Student: The target is an AMP-binding enzyme C-terminal domain-containing protein from Actinomycetes.

Target sequence: MGRAGDRIGGAFMIPVNDVESELLRHPGVQDVALVGYPDGQGGELACAVVVPAGAHQVTLEELREYLGGLGMTYWYMPTRLVCVDALPRNGMGKVRKVSLRRWLKGEVSFDDALTDV

Starting nanobody sequence: QVQLVETGGGLVQTGGSLRLSCKASGRTLSDLDTGWFRQAPGKERDFVAKISKYPGRTTYADSVKGRFTISRDNASNMVYLLMNNLKPEDTAVYYCAASRIYDEYGTPPSEFQYWGQGTQVTVSS

This is the structural model for those sequences.
Amino acid sequence: MGRAGDRIGGAFMIPVNDVESELLRHPGVQDVALVGYPDGQGGELACAVVVPAGAHQVTLEELREYLGGLGMTYWYMPTRLVCVDALPRNGMGKVRKVSLRRWLKGEVSFDDALTDV
Amino acid sequence: QVQLVETGGGLVQTGGSLRLSCKASGRTLSDLDTGWFRQAPGKERDFVAKISKYPGRTTYADSVKGRFTISRDNASNMVYLLMNNLKPEDTAVYYCAASRIYDEYGTPPSEFQYWGQGTQVTVSS
């Protein structure tokens, strides 16, 4: 029986850049952003928003096994996977994570999240 | 550009069956997640079923599990919804929808970019 109550806070508690960097080395991942989403109990979990490389669709289990094989502790790993055609980026090439979070909450469509609104 | 056209709706008795078809043009459905939504008068569009572009991956709303089956025929670029044991509560306009996005978590309409015009299914008592 796992602990009830609080979980590790999403992107702030998880070493987001390290997790993203390891995921980017996976041959099935062309691009990735790690964003937080609510766990339903007051905490936050990590969602991997991935642009797949090629025709093979990576799975959440595959990515978690990959990270585990690299020694990553399980509570840093993403608990949700969403695969998309492209990530929303600003003119400097930085992922617009606020747009992704709004999309994941159902507040905007994905196409709207890809544009500067 | 993707166009989706639904056929196979109609009037059916409680306990009966219908098969809905969705024909796509402009893009192959094997490259998209394809699903069915339904909307009763005065209600929101509700998720019914989804078939992933990846083999063996289907998702169903709890209210239709065991009664409805979604399938895809890549050769004809068609997706089907076989609806068995229909109930009056299944009465709605059924929409075919397709998405460039794969998401195991939830199936909100906002994740789907392409929509058909809908086909009416009416289940009489």

Tutor: All structures and binding effects here are predictions from computer-modelled interfaces, not measurements.

Student: What does Y105Q do in the binder's CDR3?

Tutor: Computed binding stays about level, so the starting design stays. The tyrosine rests against target R80, whereas glutamine only grazes target L60, T79 and R80. The ring's packing appears dispensable here.

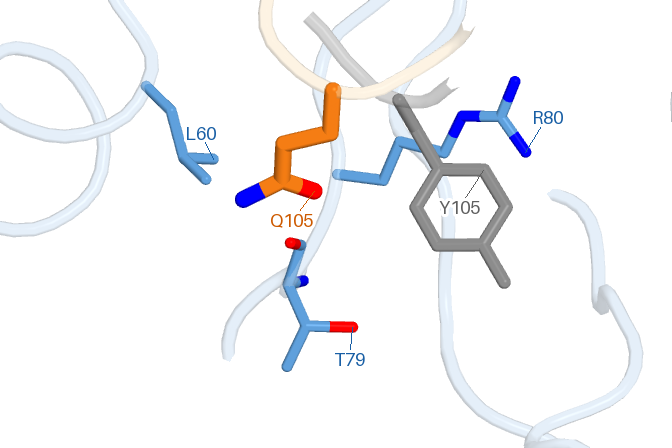
Y105Q beside target L60, T79 and R80, with the old side chain gray, the new one orange and target residues blue. The close-ups each come from a single predicted structure, whose polar contacts are dashed; only those that persist from model to model count as bonds in the text.

Student: What about I101S, D103P and Y105F together?

Tutor: The predicted effect is strongly negative, and the variant is dropped. Originally, binder I101 nestles against target V84, W103 and F110, while binder D103 forms a salt bridge with target R80 and touches V82. The variant has no reliable pose. Losing both nonpolar packing and a charge pair could explain this, but no single substitution can be blamed.

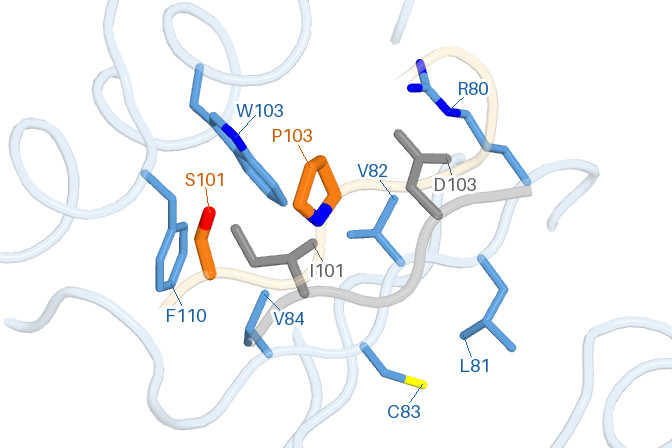
I101S and D103P with target R80 through V84, W103 and F110.

Student: And I101L alone?

Tutor: Its predicted effect is neutral, so isoleucine stays. Leucine reaches the same target residues and adds V82, while binder R100 stops packing against target D85. This hydrophobic patch seems to accept either aliphatic shape.

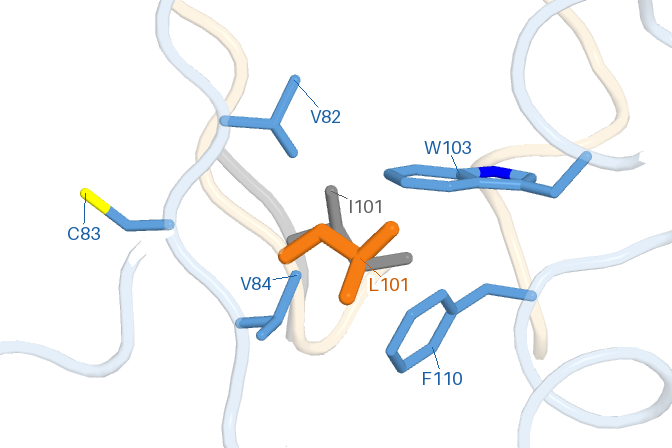
I101L with target V82, C83, V84, W103 and F110.

Student: How does R100M fare, next door in CDR3?

Tutor: Computed binding goes down. The binder's arginine forms salt bridges with target D85 and D111, and the methionine variant cannot be placed with confidence. Methionine is long but uncharged, which suggests that length alone does not satisfy these acidic partners. Arginine stays.

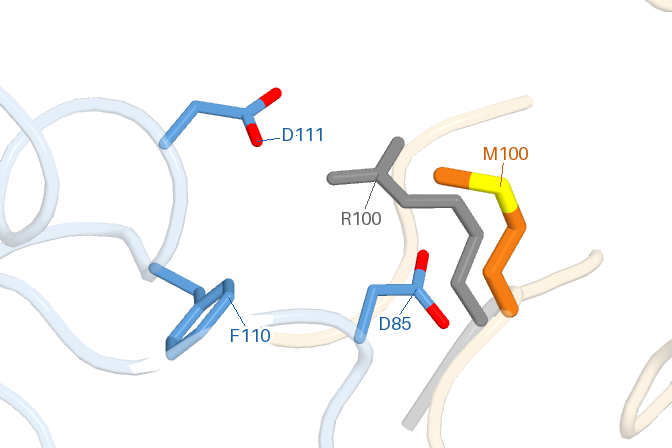
R100M overlaid on the earlier design's pose, with target D85, F110 and D111.

Student: What about R100Y?

Tutor: This too is predicted to impair binding and is set aside. No dependable pose emerges. Tyrosine can donate a hydrogen bond, but like methionine it lacks the positive charge that probably suits target D85 and D111.

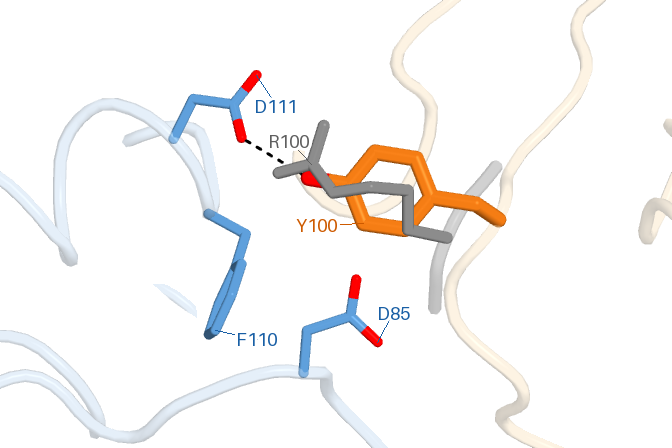
R100Y with target D85, F110 and D111.

Student: What happens with I101H?

Tutor: The predicted effect is negative, so isoleucine remains. The variant's placement is too uncertain to assign contacts. Histidine is flatter and more polar than isoleucine or leucine, and plausibly a poorer match for target V84, W103 and F110.

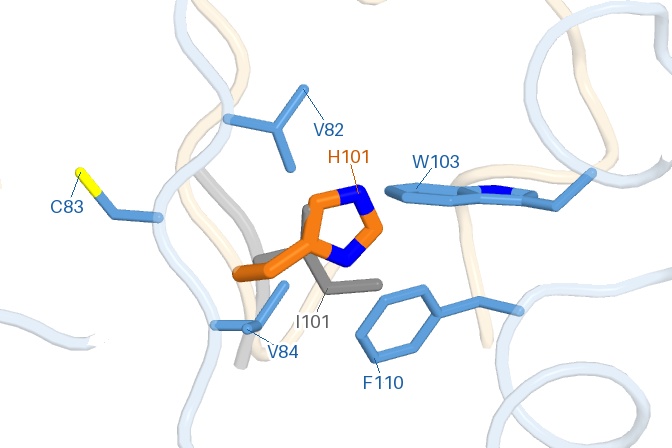
I101H with target V82, C83, V84, W103 and F110.

Student: What does R57S do in the binder's CDR2?

Tutor: Computed binding goes up, making this the best design so far. The arginine only brushes target T59, and serine makes no lasting contact with the target, so the contacts do not explain the gain. R57S is carried forward.

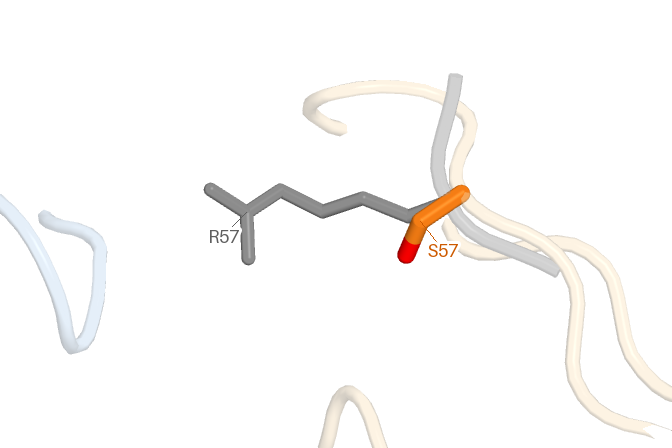
R57S with the old binder overlaid on the new pose and no target residue close enough to draw.

Student: On that background, what about K53R with S110H?

Tutor: The pair is predicted to impair binding, and neither is kept. In CDR2, lysine and arginine alike only skim target Q57. In CDR3, binder S110 has a backbone-to-backbone hydrogen bond with target F110, whereas the histidine finds no steady partner in this variant. Binder E111 also loses its salt bridge to target R80. Those losses may account for the result, though the substitutions' shares are unknown.

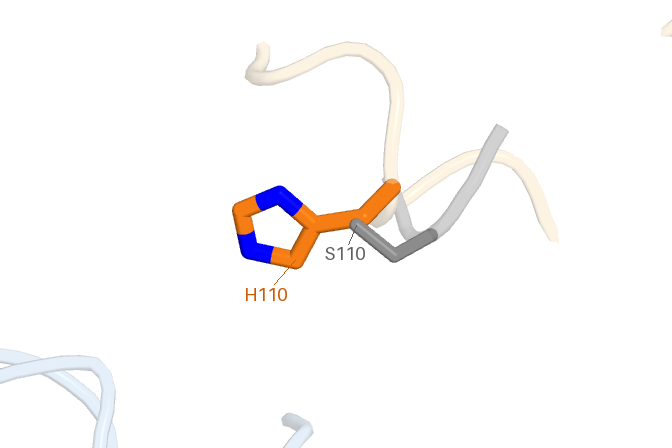
S110H with the old binder overlaid on the new pose and no target residue close enough to draw.

Student: How do Y54T, I101L and D103G fare together?

Tutor: Computed binding goes down sharply, and the variant is discarded. It has no trustworthy pose. The substitutions remove the binder tyrosine lying against target Q57 and the aspartate paired with target R80. Since I101L alone is neutral in the starting design, suspicion falls on the other two or on the combination.

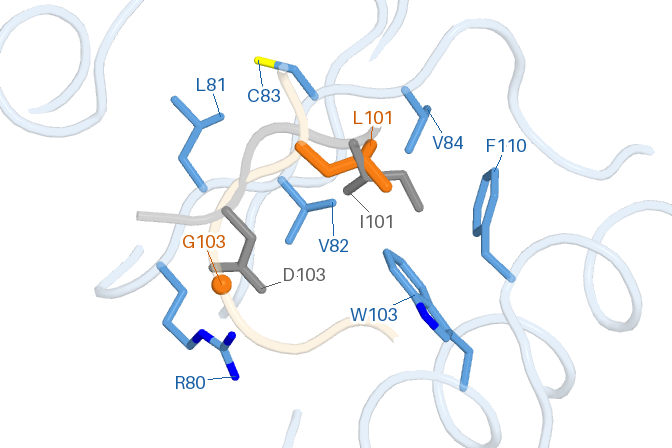
I101L and D103G with target R80 through V84, W103 and F110.

Student: What about S52L, S110H and the reversal S57R?

Tutor: The predicted effect is roughly neutral, leaving the best design so far unchanged. Binder positions 52 and 57 have no steady target contact before or after. At binder position 110, the backbone bond to target F110 gives way to a hydrogen bond with the backbone of target W103 and packing against target W103 and G106. Binder Y54 and E104 also gain contact with target H56 and T59, respectively. These gains may offset the cost of undoing R57S.

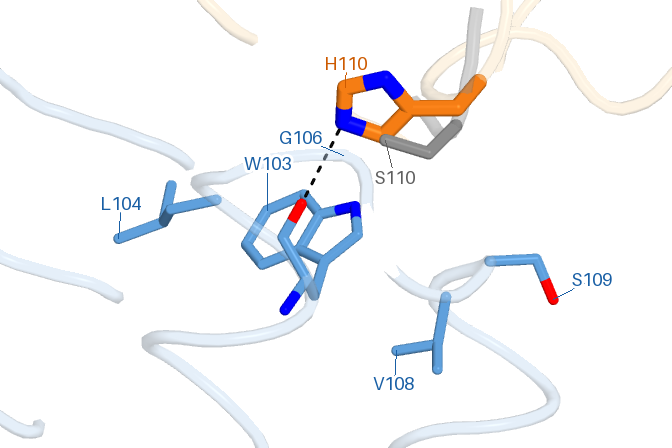
S110H with target W103, L104, G106, V108 and S109.

Student: And D103E with S110Q?

Tutor: Computed binding goes down, so both are left behind. Glutamate preserves the aspartate's contacts with target R80 and V82, but glutamine loses the serine's backbone bond to target F110. Binder E111 trades its salt bridge with target R80 for a hydrogen bond to target W103, and binder E104 meets target T59. Keeping an acid at binder position 103 is apparently not enough to make this rearrangement pay.

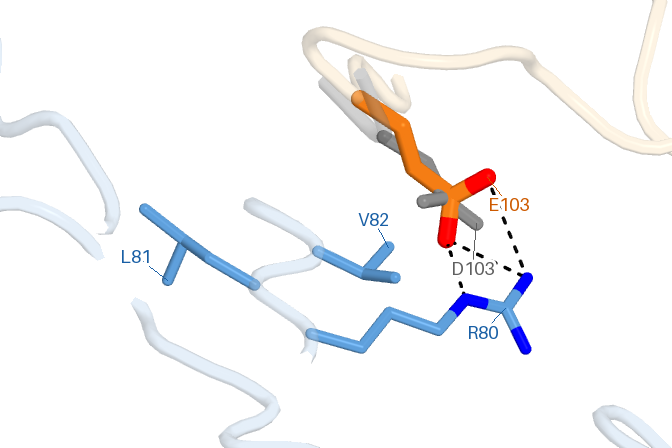
D103E with target R80, L81 and V82.

Student: What do Y54L, P108A and S110H do?

Tutor: Together they are predicted to improve binding, and all three join the best design so far. Leucine takes over the tyrosine's packing against target Q57, while binder position 108 has no stable contact either way. Binder H110 again gives up the bond to target F110, hydrogen-bonds to the backbone of target W103 and lies against target W103 and G106. Binder E111 stops packing on that tryptophan. Histidine's ability to both pack and hydrogen-bond may help, but its contribution is not isolated.

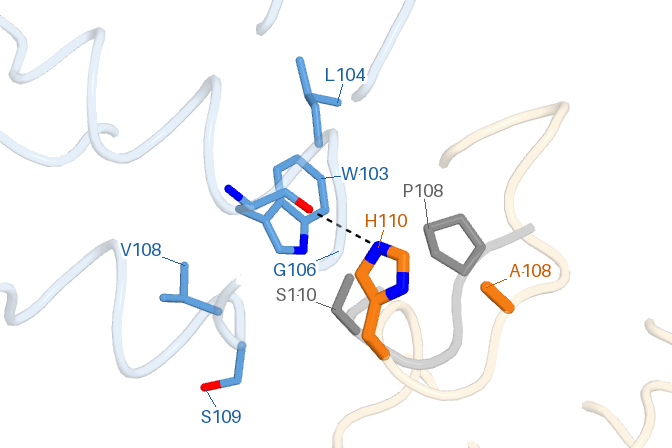
S110H and P108A with target W103, L104, G106, V108 and S109.

Student: What about K53R by itself now?

Tutor: The predicted effect is positive, and it is carried forward. Lysine both packs against and hydrogen-bonds to target Q57, whereas arginine shows only the packing here, so the contacts offer no clear reason. Both K53R and S110H are now in the design, although that pair lowers computed binding on the earlier background. Their effects seem to depend on the surrounding residues.

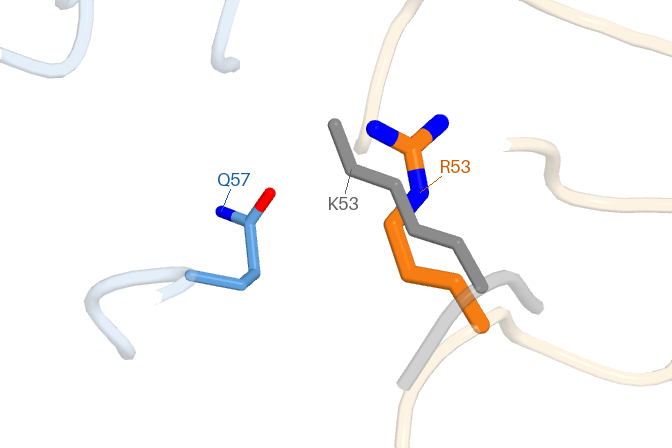
K53R with target Q57.

Student: How do S52L and G106L fare?

Tutor: Computed binding goes up, and both enter the best design so far. Binder position 52 still has no steady contact, but binder L106 now leans on target W103, where glycine offers no side chain. Binder L54, Y102 and H110 gain packing against target T59, L81 and S109, respectively. Meanwhile, binder R100 loses its salt bridge to target D111, and binder H110 lets go of target W103. Covering the tryptophan with leucine is a plausible benefit, though S52L could contribute indirectly.

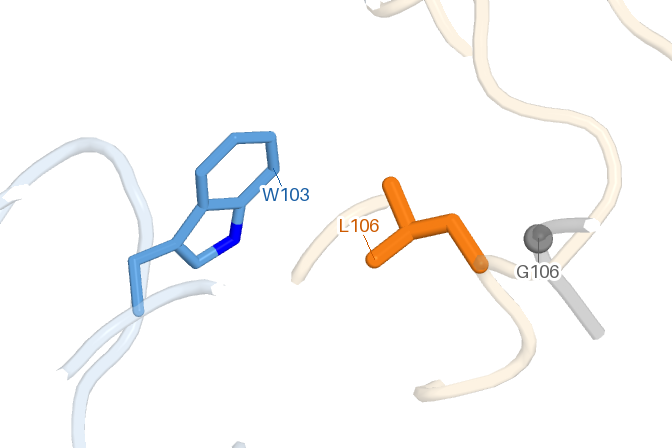
G106L with target W103.

Student: What about I101L, Y102I and H110T?

Tutor: They are predicted to impair binding severely, and none is kept. Beforehand, binder I101 contacts target W103 and F110, and binder H110 touches target S109. Binder Y102 spans target Q57, L81 and C83, pairing its backbone with that of C83. No reliable pose remains afterward. A shorter, branched isoleucine may fit that strand poorly, but the accompanying substitutions prevent a firm conclusion.

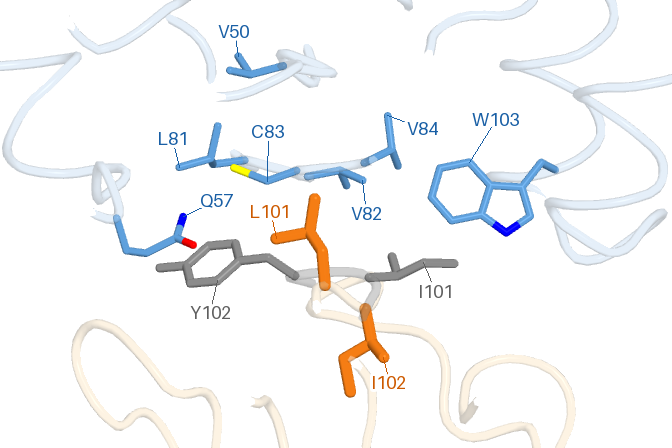
I101L and Y102I overlaid on the earlier design's pose, with target V50, Q57, L81 through V84 and W103.

Student: And R53T with D103Y?

Tutor: The predicted effect is strongly negative, so the design stays as it is. In the best design so far, binder R53 packs against and hydrogen-bonds to target Q57, and binder D103 pairs with target R80. The variant cannot be positioned confidently. Threonine has less reach than arginine, and tyrosine replaces a negative charge with bulk, so either could be responsible.

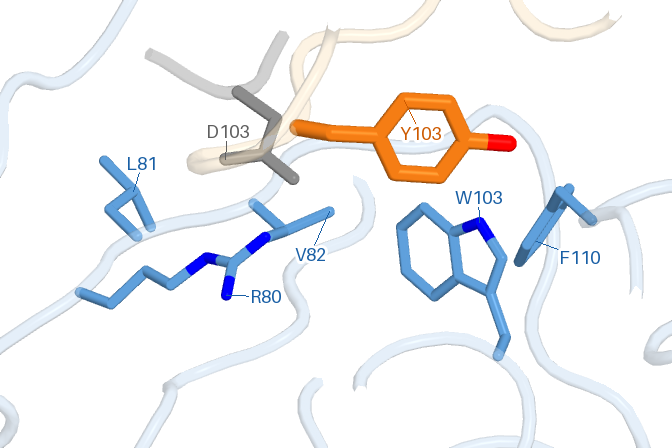
D103Y overlaid on the earlier design's pose, with target R80, L81, V82, W103 and F110.

Student: What happens with Y105D, H110S and E111Y?

Tutor: Computed binding goes down a long way, and the variant is dropped. Packing at binder positions 105 and 110, against target R80 and S109, fades to glancing contact. Binder E111 hydrogen-bonds to target W103 and the backbone of target F110, and touches target S109. Its tyrosine replacement instead packs against target W103 and L104 and bonds to their backbones. Binder R100 regains contacts with target D85 and D111, but binder R53, L54 and Y102 each lose some packing. These scattered losses may outweigh the gains.

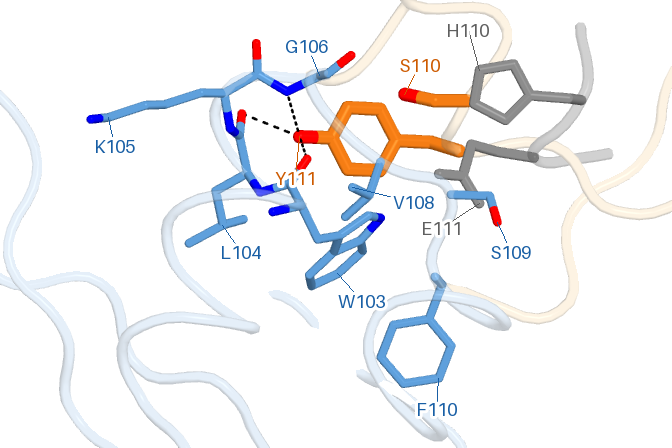
E111Y and H110S with target W103 through G106 and V108 through F110.

Student: What does L106Y do?

Tutor: It is predicted to impair binding greatly, so leucine stays. The tyrosine lies against target R80 instead of target W103, and the pose shifts. Binder R53 and L54 lose their packing against target Q57, and L54 also leaves target T59. Contacts gained by binder R100, E104 and Y105 with target D111, T59 and L60 do not compensate. The larger ring probably cannot fit where leucine sits.

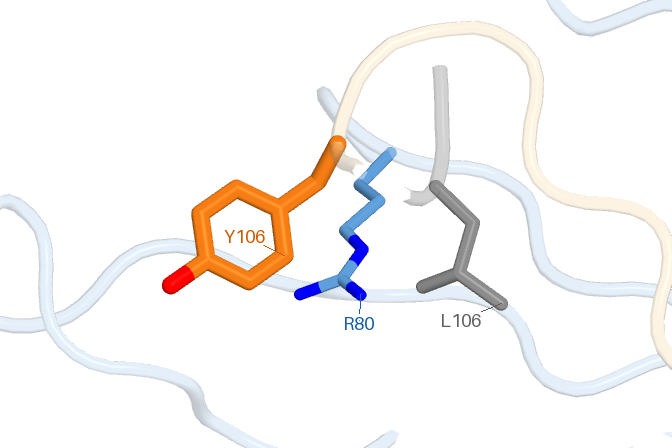
L106Y with target R80, the old binder overlaid on the new pose.

Student: Which design is best overall?

Tutor: The one carrying S52L, K53R, Y54L, R57S, G106L, P108A and S110H. Its computed binding is far above the starting design's, and its interface is modelled with confidence.

Final sequence: QVQLVETGGGLVQTGGSLRLSCKASGRTLSDLDTGWFRQAPGKERDFVAKILRLPGSTTYADSVKGRFTISRDNASNMVYLLMNNLKPEDTAVYYCAASRIYDEYLTAPHEFQYWGQGTQVTVSS

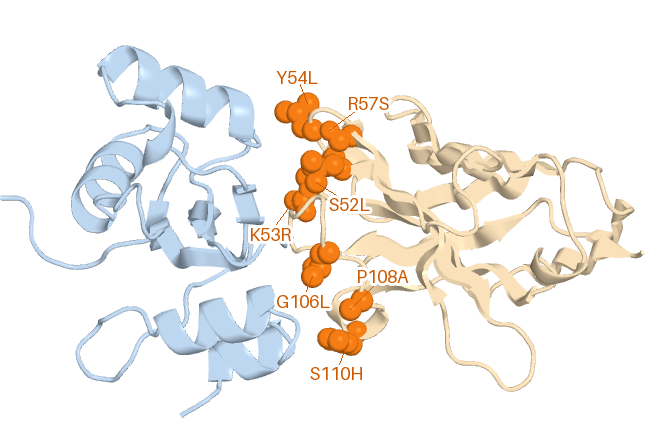
The whole final complex, with the target pale blue, the binder pale orange and side chains that differ from the start as orange spheres.

Student: What does this target want from a binder?

Tutor: The predictions favor a CDR3 with a hydrophobic center flanked by charges. That means arginine at binder position 100 for target D85, isoleucine or leucine at 101 for target W103 and F110, tyrosine at 102 along the target strand at L81 and C83, and aspartate at 103 for target R80. Support for the last two comes only from contacts and combined substitutions.

Further along the binder, they favor leucine at 106 against target W103 and, less certainly, histidine at 110 and glutamate at 111 near target S109. Binder position 105 accepts glutamine as well as tyrosine in the starting design. In CDR2, the preferred design has arginine at 53 and leucine at 54 against target Q57, plus serine at binder position 57, whose benefit is unexplained.

The predictions argue against removing the charge at binder position 100 or 103, placing a polar residue at 101, or putting tyrosine at 106.